Student: The target is competence protein ComFB, with this sequence: MLNISNYYERLVIDQLWRLAEQADEPFSQAFQEDVACLALNKLPPCYVRNTIDKGINVNEQQYQEMAGAVDIAVEQAIQQVLRRPREHRND

The starting antibody Fv is: VH: QLQLQESGPGLVKPSETLTLTCTVSGGSVISRNSNNVWIRQPPGKGLEWIGHIRSYRLTSYNPSLKSRVTVSVDTSKNQFSLKLNSVAATDTALYYCARIESRSRRDIKVIWGQGTLVTVSS VL: QSALTQPASVSGSPGQSITISCTGTSSDVGRVSNRSWYQQHPGKAPELMIYKVSLRPSGVSDRFSGSKSGNTASLTISGLQAEDEADYYCSSKNILGTYVFGGGTKLTVL

Co-folded model of the target and the binder:
């Protein structure tokens, strides 16, 4: 079994948590999973062996670029989920 | 410490374009955890959100104004701006720029400019 | 096009508690919305009193509290004082950053 993961998974989860902090009510798991999947599919691959080491070695400029890409991808994903409720209704 | 100042014309003729600028001091005009907002208040009436621009230049606009409004940022001047096309008398209002700042996960601050009255008159 | 409905006016006597309601519509749907309350005295910019339904910014008196049931948010002011006389606006921000204000409520302290 290979010990690899996509670093963007952490960043997308962190963004969803930040949005949840602003919300009046909790996000459903189905909504969060749909948004996360759509967002990750819009982001470039960033596979690493150790996500903690990647986080430590990312400089401020690199972080801002990655965080920016995540914020855009998550917003586009949310627009897709809210615009297409039939495909994700009752999911 | 962070401060906002509106600038622009006080009088605009009908059908022309209103341009207002908000200068940010004491901090950067673009930050990931903050939103730069335009709000107006017609005389004797309630508050109306116009639009905002946030990190990475993502914008949102009031649907009733969307066809006429643009919000933009100029990082070299540390400013964000409002452009409202084809103004009419109903666009006469006190215009505010504002900044919603998240200082921590449980601490939100709204910083307002002083407001600038814009009158649309022949 | 979301709307928030508030009563046009409310009144109370010093020392009493009053509540101002703010009801959203189904198009103001946001399991990810953020309900806030602003106080505005004449000639001044609005001031944030409550955000995320019930949280107070630093410096806001604990006489101000917020709650929500269904689509209706409520601002409660206890121990009413003369300086509480002002206009009060609720607002909602959805996950896409769209903001809407209620029509405002004039509070009169008798």
């Amino acid at each position: 079994m290979l010990n690899i993961s996509n670093y963007y998974e952490r960043l997308v989860i962190d963004q969803l948590w930040r949005l949840a902090e602003q919300a009046d009510e909790p996000f459903s798991q189905a909504f969060q999973e749909d948004v996360a999947c759509l967002a990750l599919n819009k982001l470039p691959p960033c596979y690493v062996r150790n996500t903690i080491d990647k986080g430590i070695n990312v400089n401020e400029q690199q972080y801002q670029e990655m965080a920016g890409a995540v914020d855009i991808a998550v917003e586009q994903a949310i627009q897709q989920v809210l615009r297409r409720p039939r495909e994700h209704r009752n999911d | 410490q962070l401060q906002l100042q509106e600038s622009g014309p006080g009088l605009v003729k009908p059908s022309e374009t209103l341009t207002l600028t908000c200068t940010v001091s004491g901090g950067s005009v673009i930050s990931r955890n903050s939103n730069n907002v335009w709000i107006r208040q017609p005389p004797g009436k309630g508050l109306e959100w116009i639009g905002h621009i946030r990190s990475y230049r993502l914008t949102s606009y009031n649907p009733s104004l969307k066809s006429r409004v643009t919000v933009s940022v100029d990082t070299s001047k540390n400013q964000f701006s409002l452009k409202l096309n084809s103004v009419a008398a109903t666009d006469t209002a006190l215009y505010y720029c504002a900044r919603i700042e998240s200082r921590s996960r449980r601490d939100i601050k709204v910083i307002w400019g002083q407001g600038t009255l814009v009158t649309v008159s022949s | 096009q979301s709307a928030l409905t508030q009563p046009a006016s409310v009144s109370g006597s010093p020392g009493q508690s009053i509540t101002i309601s703010c009801t959203g519509t189904s198009s103001d749907v946001g399991r990810v919305s953020n309900r806030s309350w602003y106080q505005q005295h004449p000639g001044k910019a609005p001031e944030l009193m409550i955000y995320k339904v019930s949280l107070r910014p630093s410096g806001v008196s604990d006489r101000f509290s917020g709650s929500k049931s269904g689509n209706t948010a409520s601002l409660t002011i206890s121990g009413l004082q003369a300086e509480d006389e002002a206009d009060y606006y609720c607002s909602s921000k959805n996950i896409l950053g769209t903001y809407v204000f209620g029509g405002g409520t004039k509070l009169t302290v008798l």

Tutor: Every structure and binding outcome here is a prediction from a modeled interface, not a measurement.

Student: Numbering sequentially along the heavy chain (HC) and light chain (LC), what do HC R105->N and LC R35->Y do?

Tutor: The starting design has no reliable pose, so neither arginine has known partners. The pair is predicted to be deleterious. The new pose is also uncertain, leaving the loss unexplained.

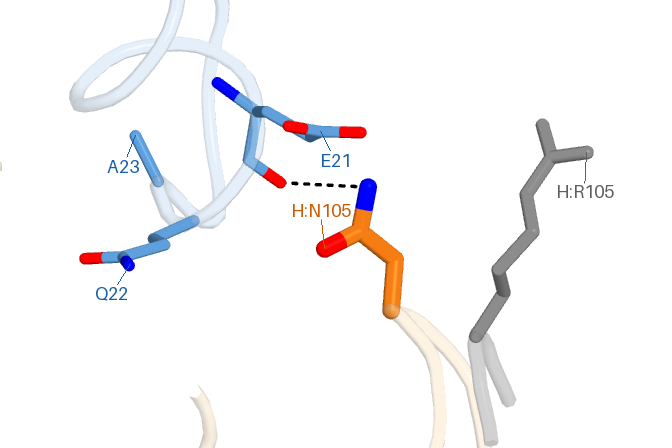
HC R105->N near target E21, Q22 and A23, with the old binder overlaid on the new pose (old side chain gray, new orange, target blue). Only one of the repeated predictions is pictured each time, with dashes for its possible hydrogen bonds; only those that persist from model to model count as bonds in the text.

Student: What about LC L96->Y?

Tutor: This CDR-L3 leucine has no assignable contacts yet. Computed binding goes down, and the tyrosine cannot be placed well enough to say why.

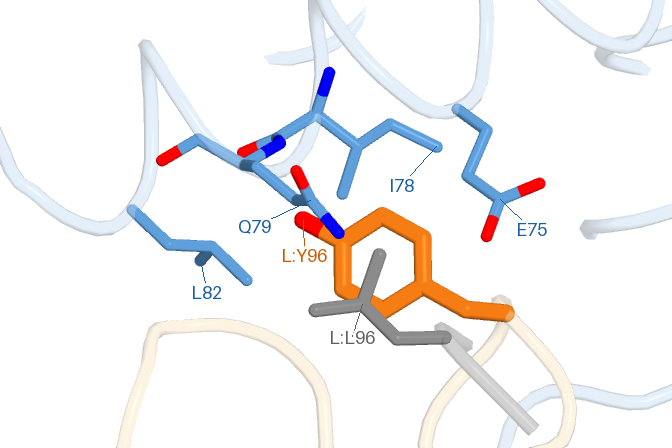
LC L96->Y near target E75, I78, Q79 and L82.

Student: And HC R32->S, in CDR-H1?

Tutor: This arginine's partners are also unknown. Serine is inferior by the score, again without a dependable pose, so the start remains the running best.

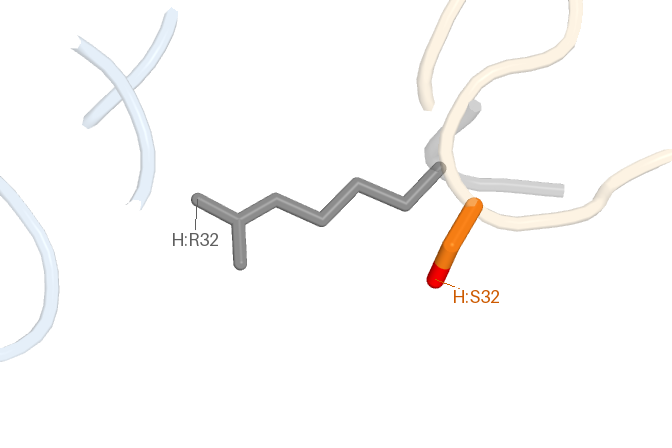
HC R32->S, with the old binder overlaid on the new pose and no target residue close enough to draw.

Student: How does LC N34->S fare?

Tutor: The asparagine, in CDR-L1, has no defined contacts. The mutation is a predicted gain and joins the running best. A pose now emerges, with the serine hydrogen-bonding to target D24. Its smaller side chain may let the loop settle against that acidic residue.

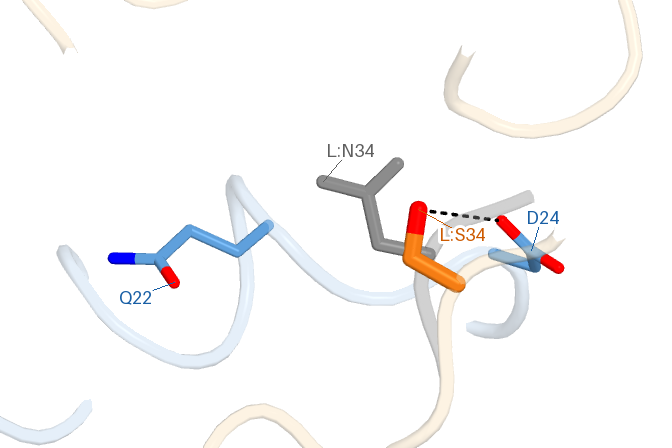
LC N34->S beside target Q22 and D24.

Student: Suppose we add LC R35->H and LC L96->P.

Tutor: The backbone of LC R35 hydrogen-bonds to target D24, while LC L96 rests against target E75, I78 and Q79. The predicted loss is large, and the pose becomes uncertain. Proline may distort CDR-L3 and sacrifice packing against the target helix, though either mutation could be responsible.

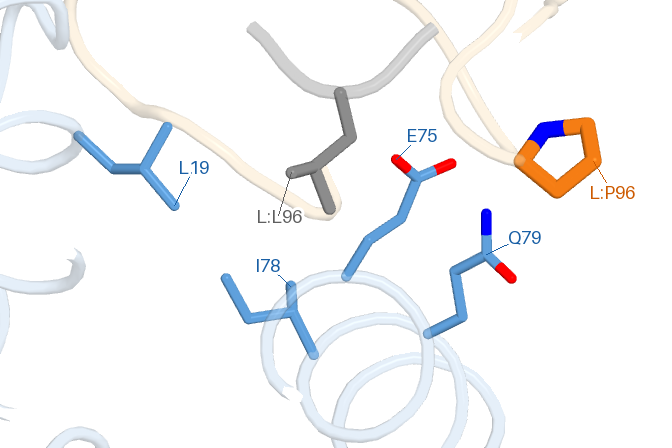
LC L96->P overlaid on the earlier pose, near target L19, E75, I78 and Q79.

Student: What about LC V32->L with LC R35->A?

Tutor: The CDR-L1 valine touches target F27 and F31, and the arginine has its backbone bond to target D24. This design is far inferior by the score. No trustworthy pose remains, and this pair alone cannot separate the two effects.

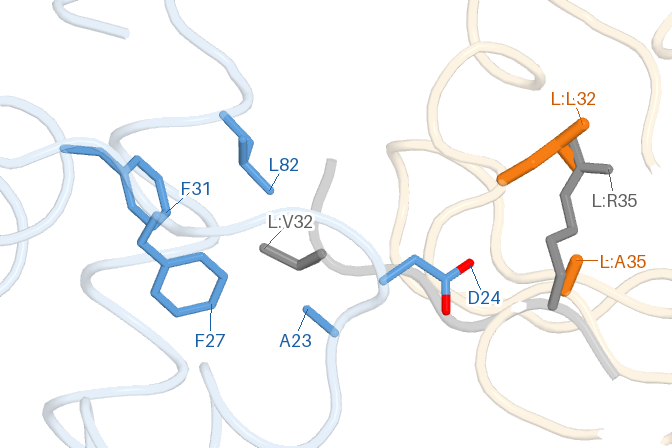
LC V32->L and LC R35->A overlaid on the earlier pose, near target D24, F27 and F31.

Student: And LC K52->Y with LC K93->W?

Tutor: LC K52, in CDR-L2, bonds to the target's E21 backbone and lies against its Q22, which LC K93 only grazes. The pair is expected to reduce affinity sharply. The binder has no reliable placement; perhaps two bulky rings crowd the space around target Q22.

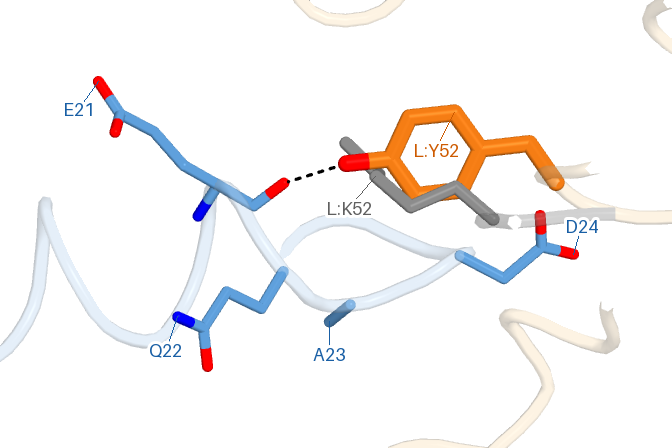
LC K52->Y near target E21, Q22, A23 and D24.

Student: What does LC V32->L do alone?

Tutor: Valine sits against target F27 and F31. Leucine is predicted to be beneficial and is carried forward. It keeps both phenylalanines and reaches target L82, probably filling this hydrophobic patch better. That implicates LC R35->A in the earlier loss: although the arginine bonds through its backbone, its side chain may support the loop.

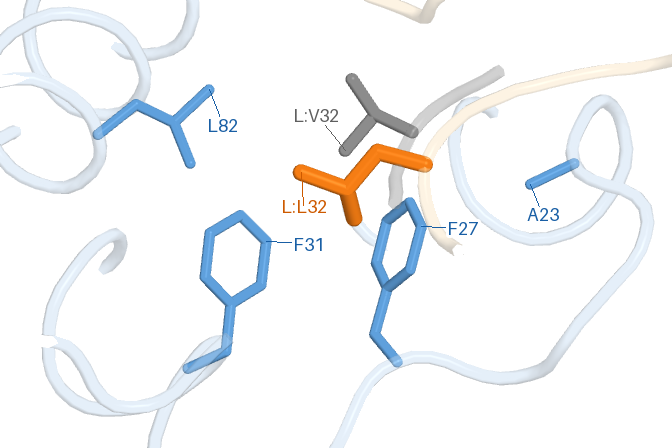
LC V32->L among target A23, F27, F31 and L82.

Student: How about HC S102->Q plus LC K52->I?

Tutor: The CDR-H3 serine brushes target Q22. The lysine contacts that residue too and bonds to the backbones of target E21 and A23. Computed binding goes up, and both mutations enter the running best.

The glutamine skims target E21 and Q22, while isoleucine keeps only the Q22 packing. Elsewhere, HC R105 gains a bond to the target's A23 backbone, LC R35 packs against target D24, and LC I95 meets target F31, although LC S34 loses its D24 bond. The gain may reflect this resettling, and neither mutation can take sole credit.

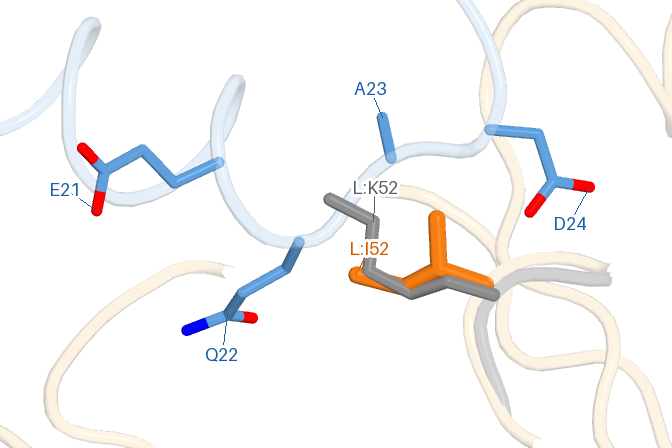
LC K52->I near target E21, Q22, A23 and D24.

Student: In CDR-H2, what about HC Y56->L and HC L58->K?

Tutor: The tyrosine hydrogen-bonds to target Q64 and covers target A67, G68 and D71. The leucine lies along target D71, I72 and E75. Replacing both is predicted to be strongly deleterious. The pose is no longer dependable, plausibly because their fit along this helix is disrupted.

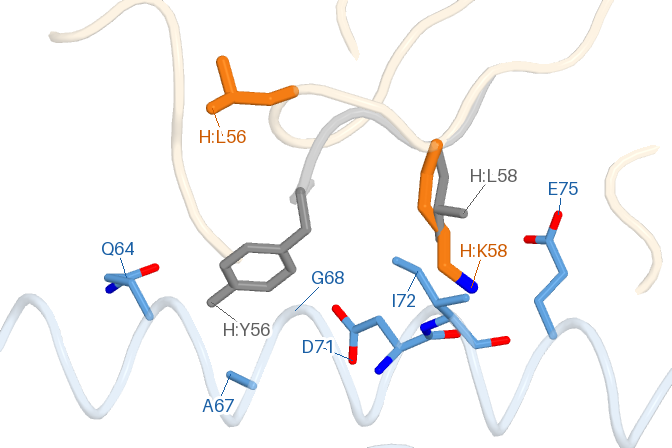
HC Y56->L and HC L58->K overlaid on the earlier pose, along target Q64, A67, G68, D71, I72 and E75.

Student: And HC Y56->T with HC R105->Y?

Tutor: HC Y56 has those same helix contacts, and HC R105 bonds to the target's A23 backbone. Computed binding falls steeply. Threonine touches target G68 and bonds to target D71 but misses Q64 and A67, while the new tyrosine leans on target E21 without the backbone bond. HC R32 also shifts from target R18 to a salt bridge with target E60, and HC R54 pairs with target D71. These new contacts apparently cannot replace those lost.

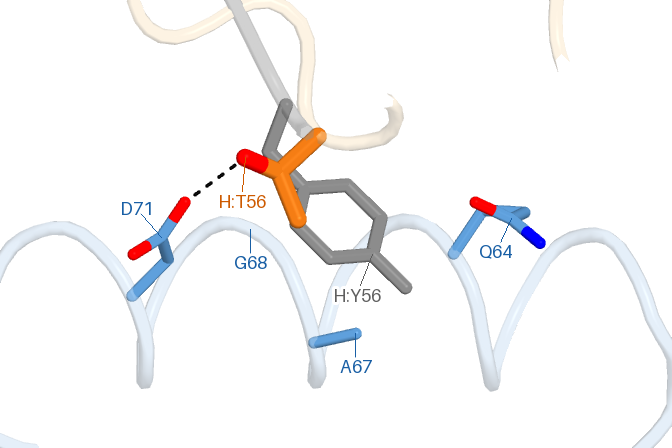
HC Y56->T beside target Q64, A67, G68 and D71.

Student: What happens with HC L58->Q and LC I52->N?

Tutor: The leucine contacts target D71, I72 and E75, and the isoleucine contacts target Q22. The result is a large predicted loss, with no settled pose. Both sites may prefer nonpolar packing, since even polar target residues offer carbon surfaces.

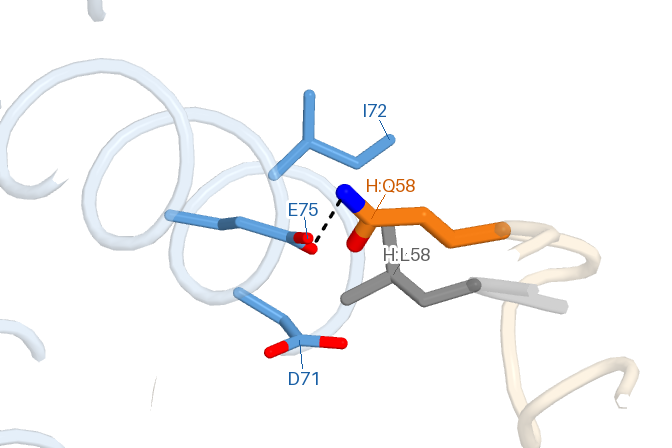
HC L58->Q beside target D71, I72 and E75.

Student: How about HC S60->Q with LC T98->V?

Tutor: Neither original residue touches the target consistently. This design is superior by the score and becomes the running best. The glutamine hydrogen-bonds to target E75, the valine makes no lasting contact, and LC R35 loses its packing against target D24. Glutamine's longer reach is a plausible explanation, but an indirect contribution from valine remains possible.

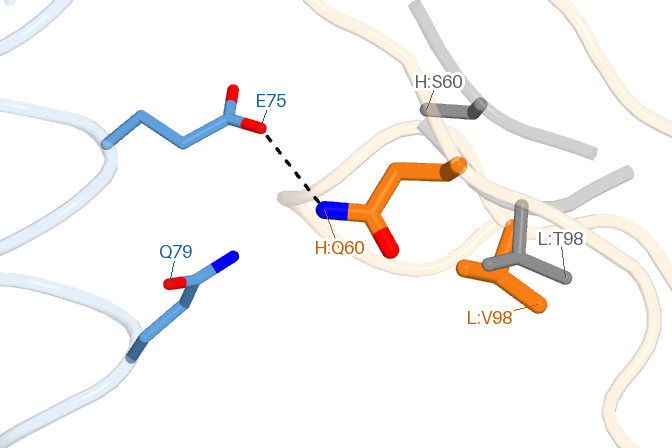
HC S60->Q and LC T98->V with target E75 and Q79.

Student: And HC V29->I with HC Y56->H?

Tutor: The valine has no stable target contact, whereas the tyrosine still meets target Q64, A67, G68 and D71. The pair is expected to reduce affinity. Neither new residue holds a contact, though HC R57 now touches target I72. Histidine probably cannot reproduce tyrosine's reach and packing, but its effect is not isolated.

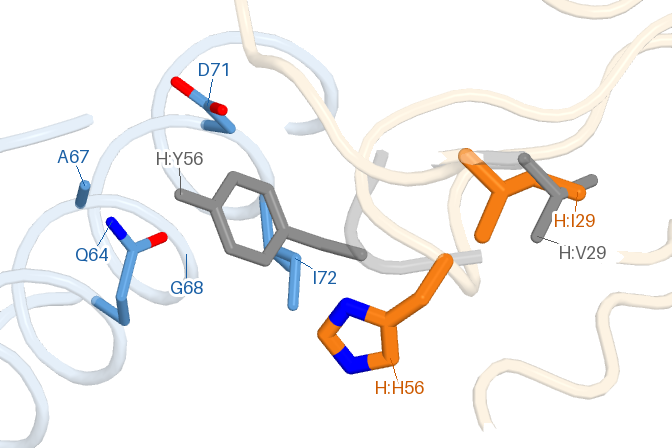
HC Y56->H and HC V29->I with target Q64, A67, G68, D71 and I72.

Student: What does LC K93->H do?

Tutor: In the running best, this lysine hydrogen-bonds to target Q22. The mutation is predicted to be strongly deleterious. Histidine makes no consistent contact, and HC L58 loses its packing against target D71. Lysine's long, flexible side chain probably reaches where the shorter ring cannot.

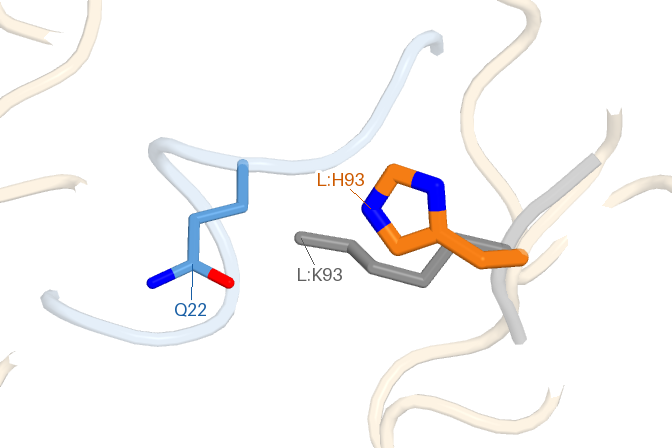
LC K93->H near target Q22.

Student: Which design is best overall?

Tutor: It carries HC S60->Q and S102->Q, with LC V32->L, N34->S, K52->I and T98->V. Its predicted binding is far better than the start's, and its modeled interface is moderately confident. Its sequence is: VH: QLQLQESGPGLVKPSETLTLTCTVSGGSVISRNSNNVWIRQPPGKGLEWIGHIRSYRLTQYNPSLKSRVTVSVDTSKNQFSLKLNSVAATDTALYYCARIEQRSRRDIKVIWGQGTLVTVSS VL: QSALTQPASVSGSPGQSITISCTGTSSDVGRLSSRSWYQQHPGKAPELMIYIVSLRPSGVSDRFSGSKSGNTASLTISGLQAEDEADYYCSSKNILGVYVFGGGTKLTVL

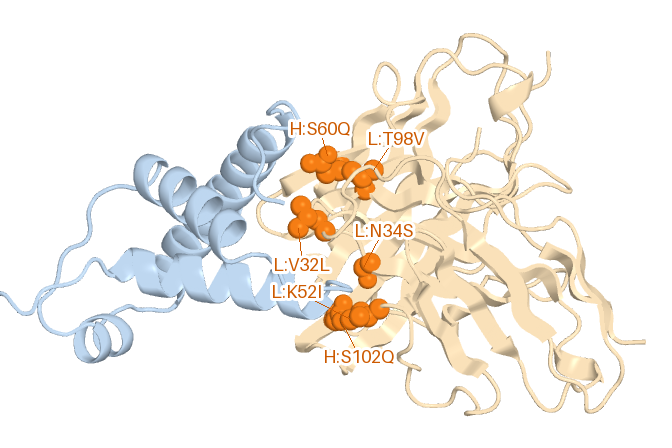
The final complex, with the target pale blue, the binder pale orange and side chains that differ from the start as orange spheres.

Student: So what does this target want from a binder?

Tutor: The predictions favor aliphatic side chains at LC L32, I95 and L96, covering target F27, F31 and I78. Around target Q22 and the adjoining acidic loop, they favor a small serine at LC 34 and a long hydrogen-bond donor at LC K93, both supported by single mutations. LC I52 adds packing there, HC R105 bonds to the target backbone, and LC K68 forms salt bridges with target D24 and E25.

Along the target helix from Q64 to E75, they favor aromatic HC Y56, nonpolar HC L58 and hydrogen-bonding HC Q60, although that evidence comes from paired mutations. HC R32 and R54 supply positive partners for target D71 and E75.

They argue against replacing HC R32, HC Y56, LC R35, LC K93 or LC L96 and, more tentatively, against making HC L58 or LC I52 polar.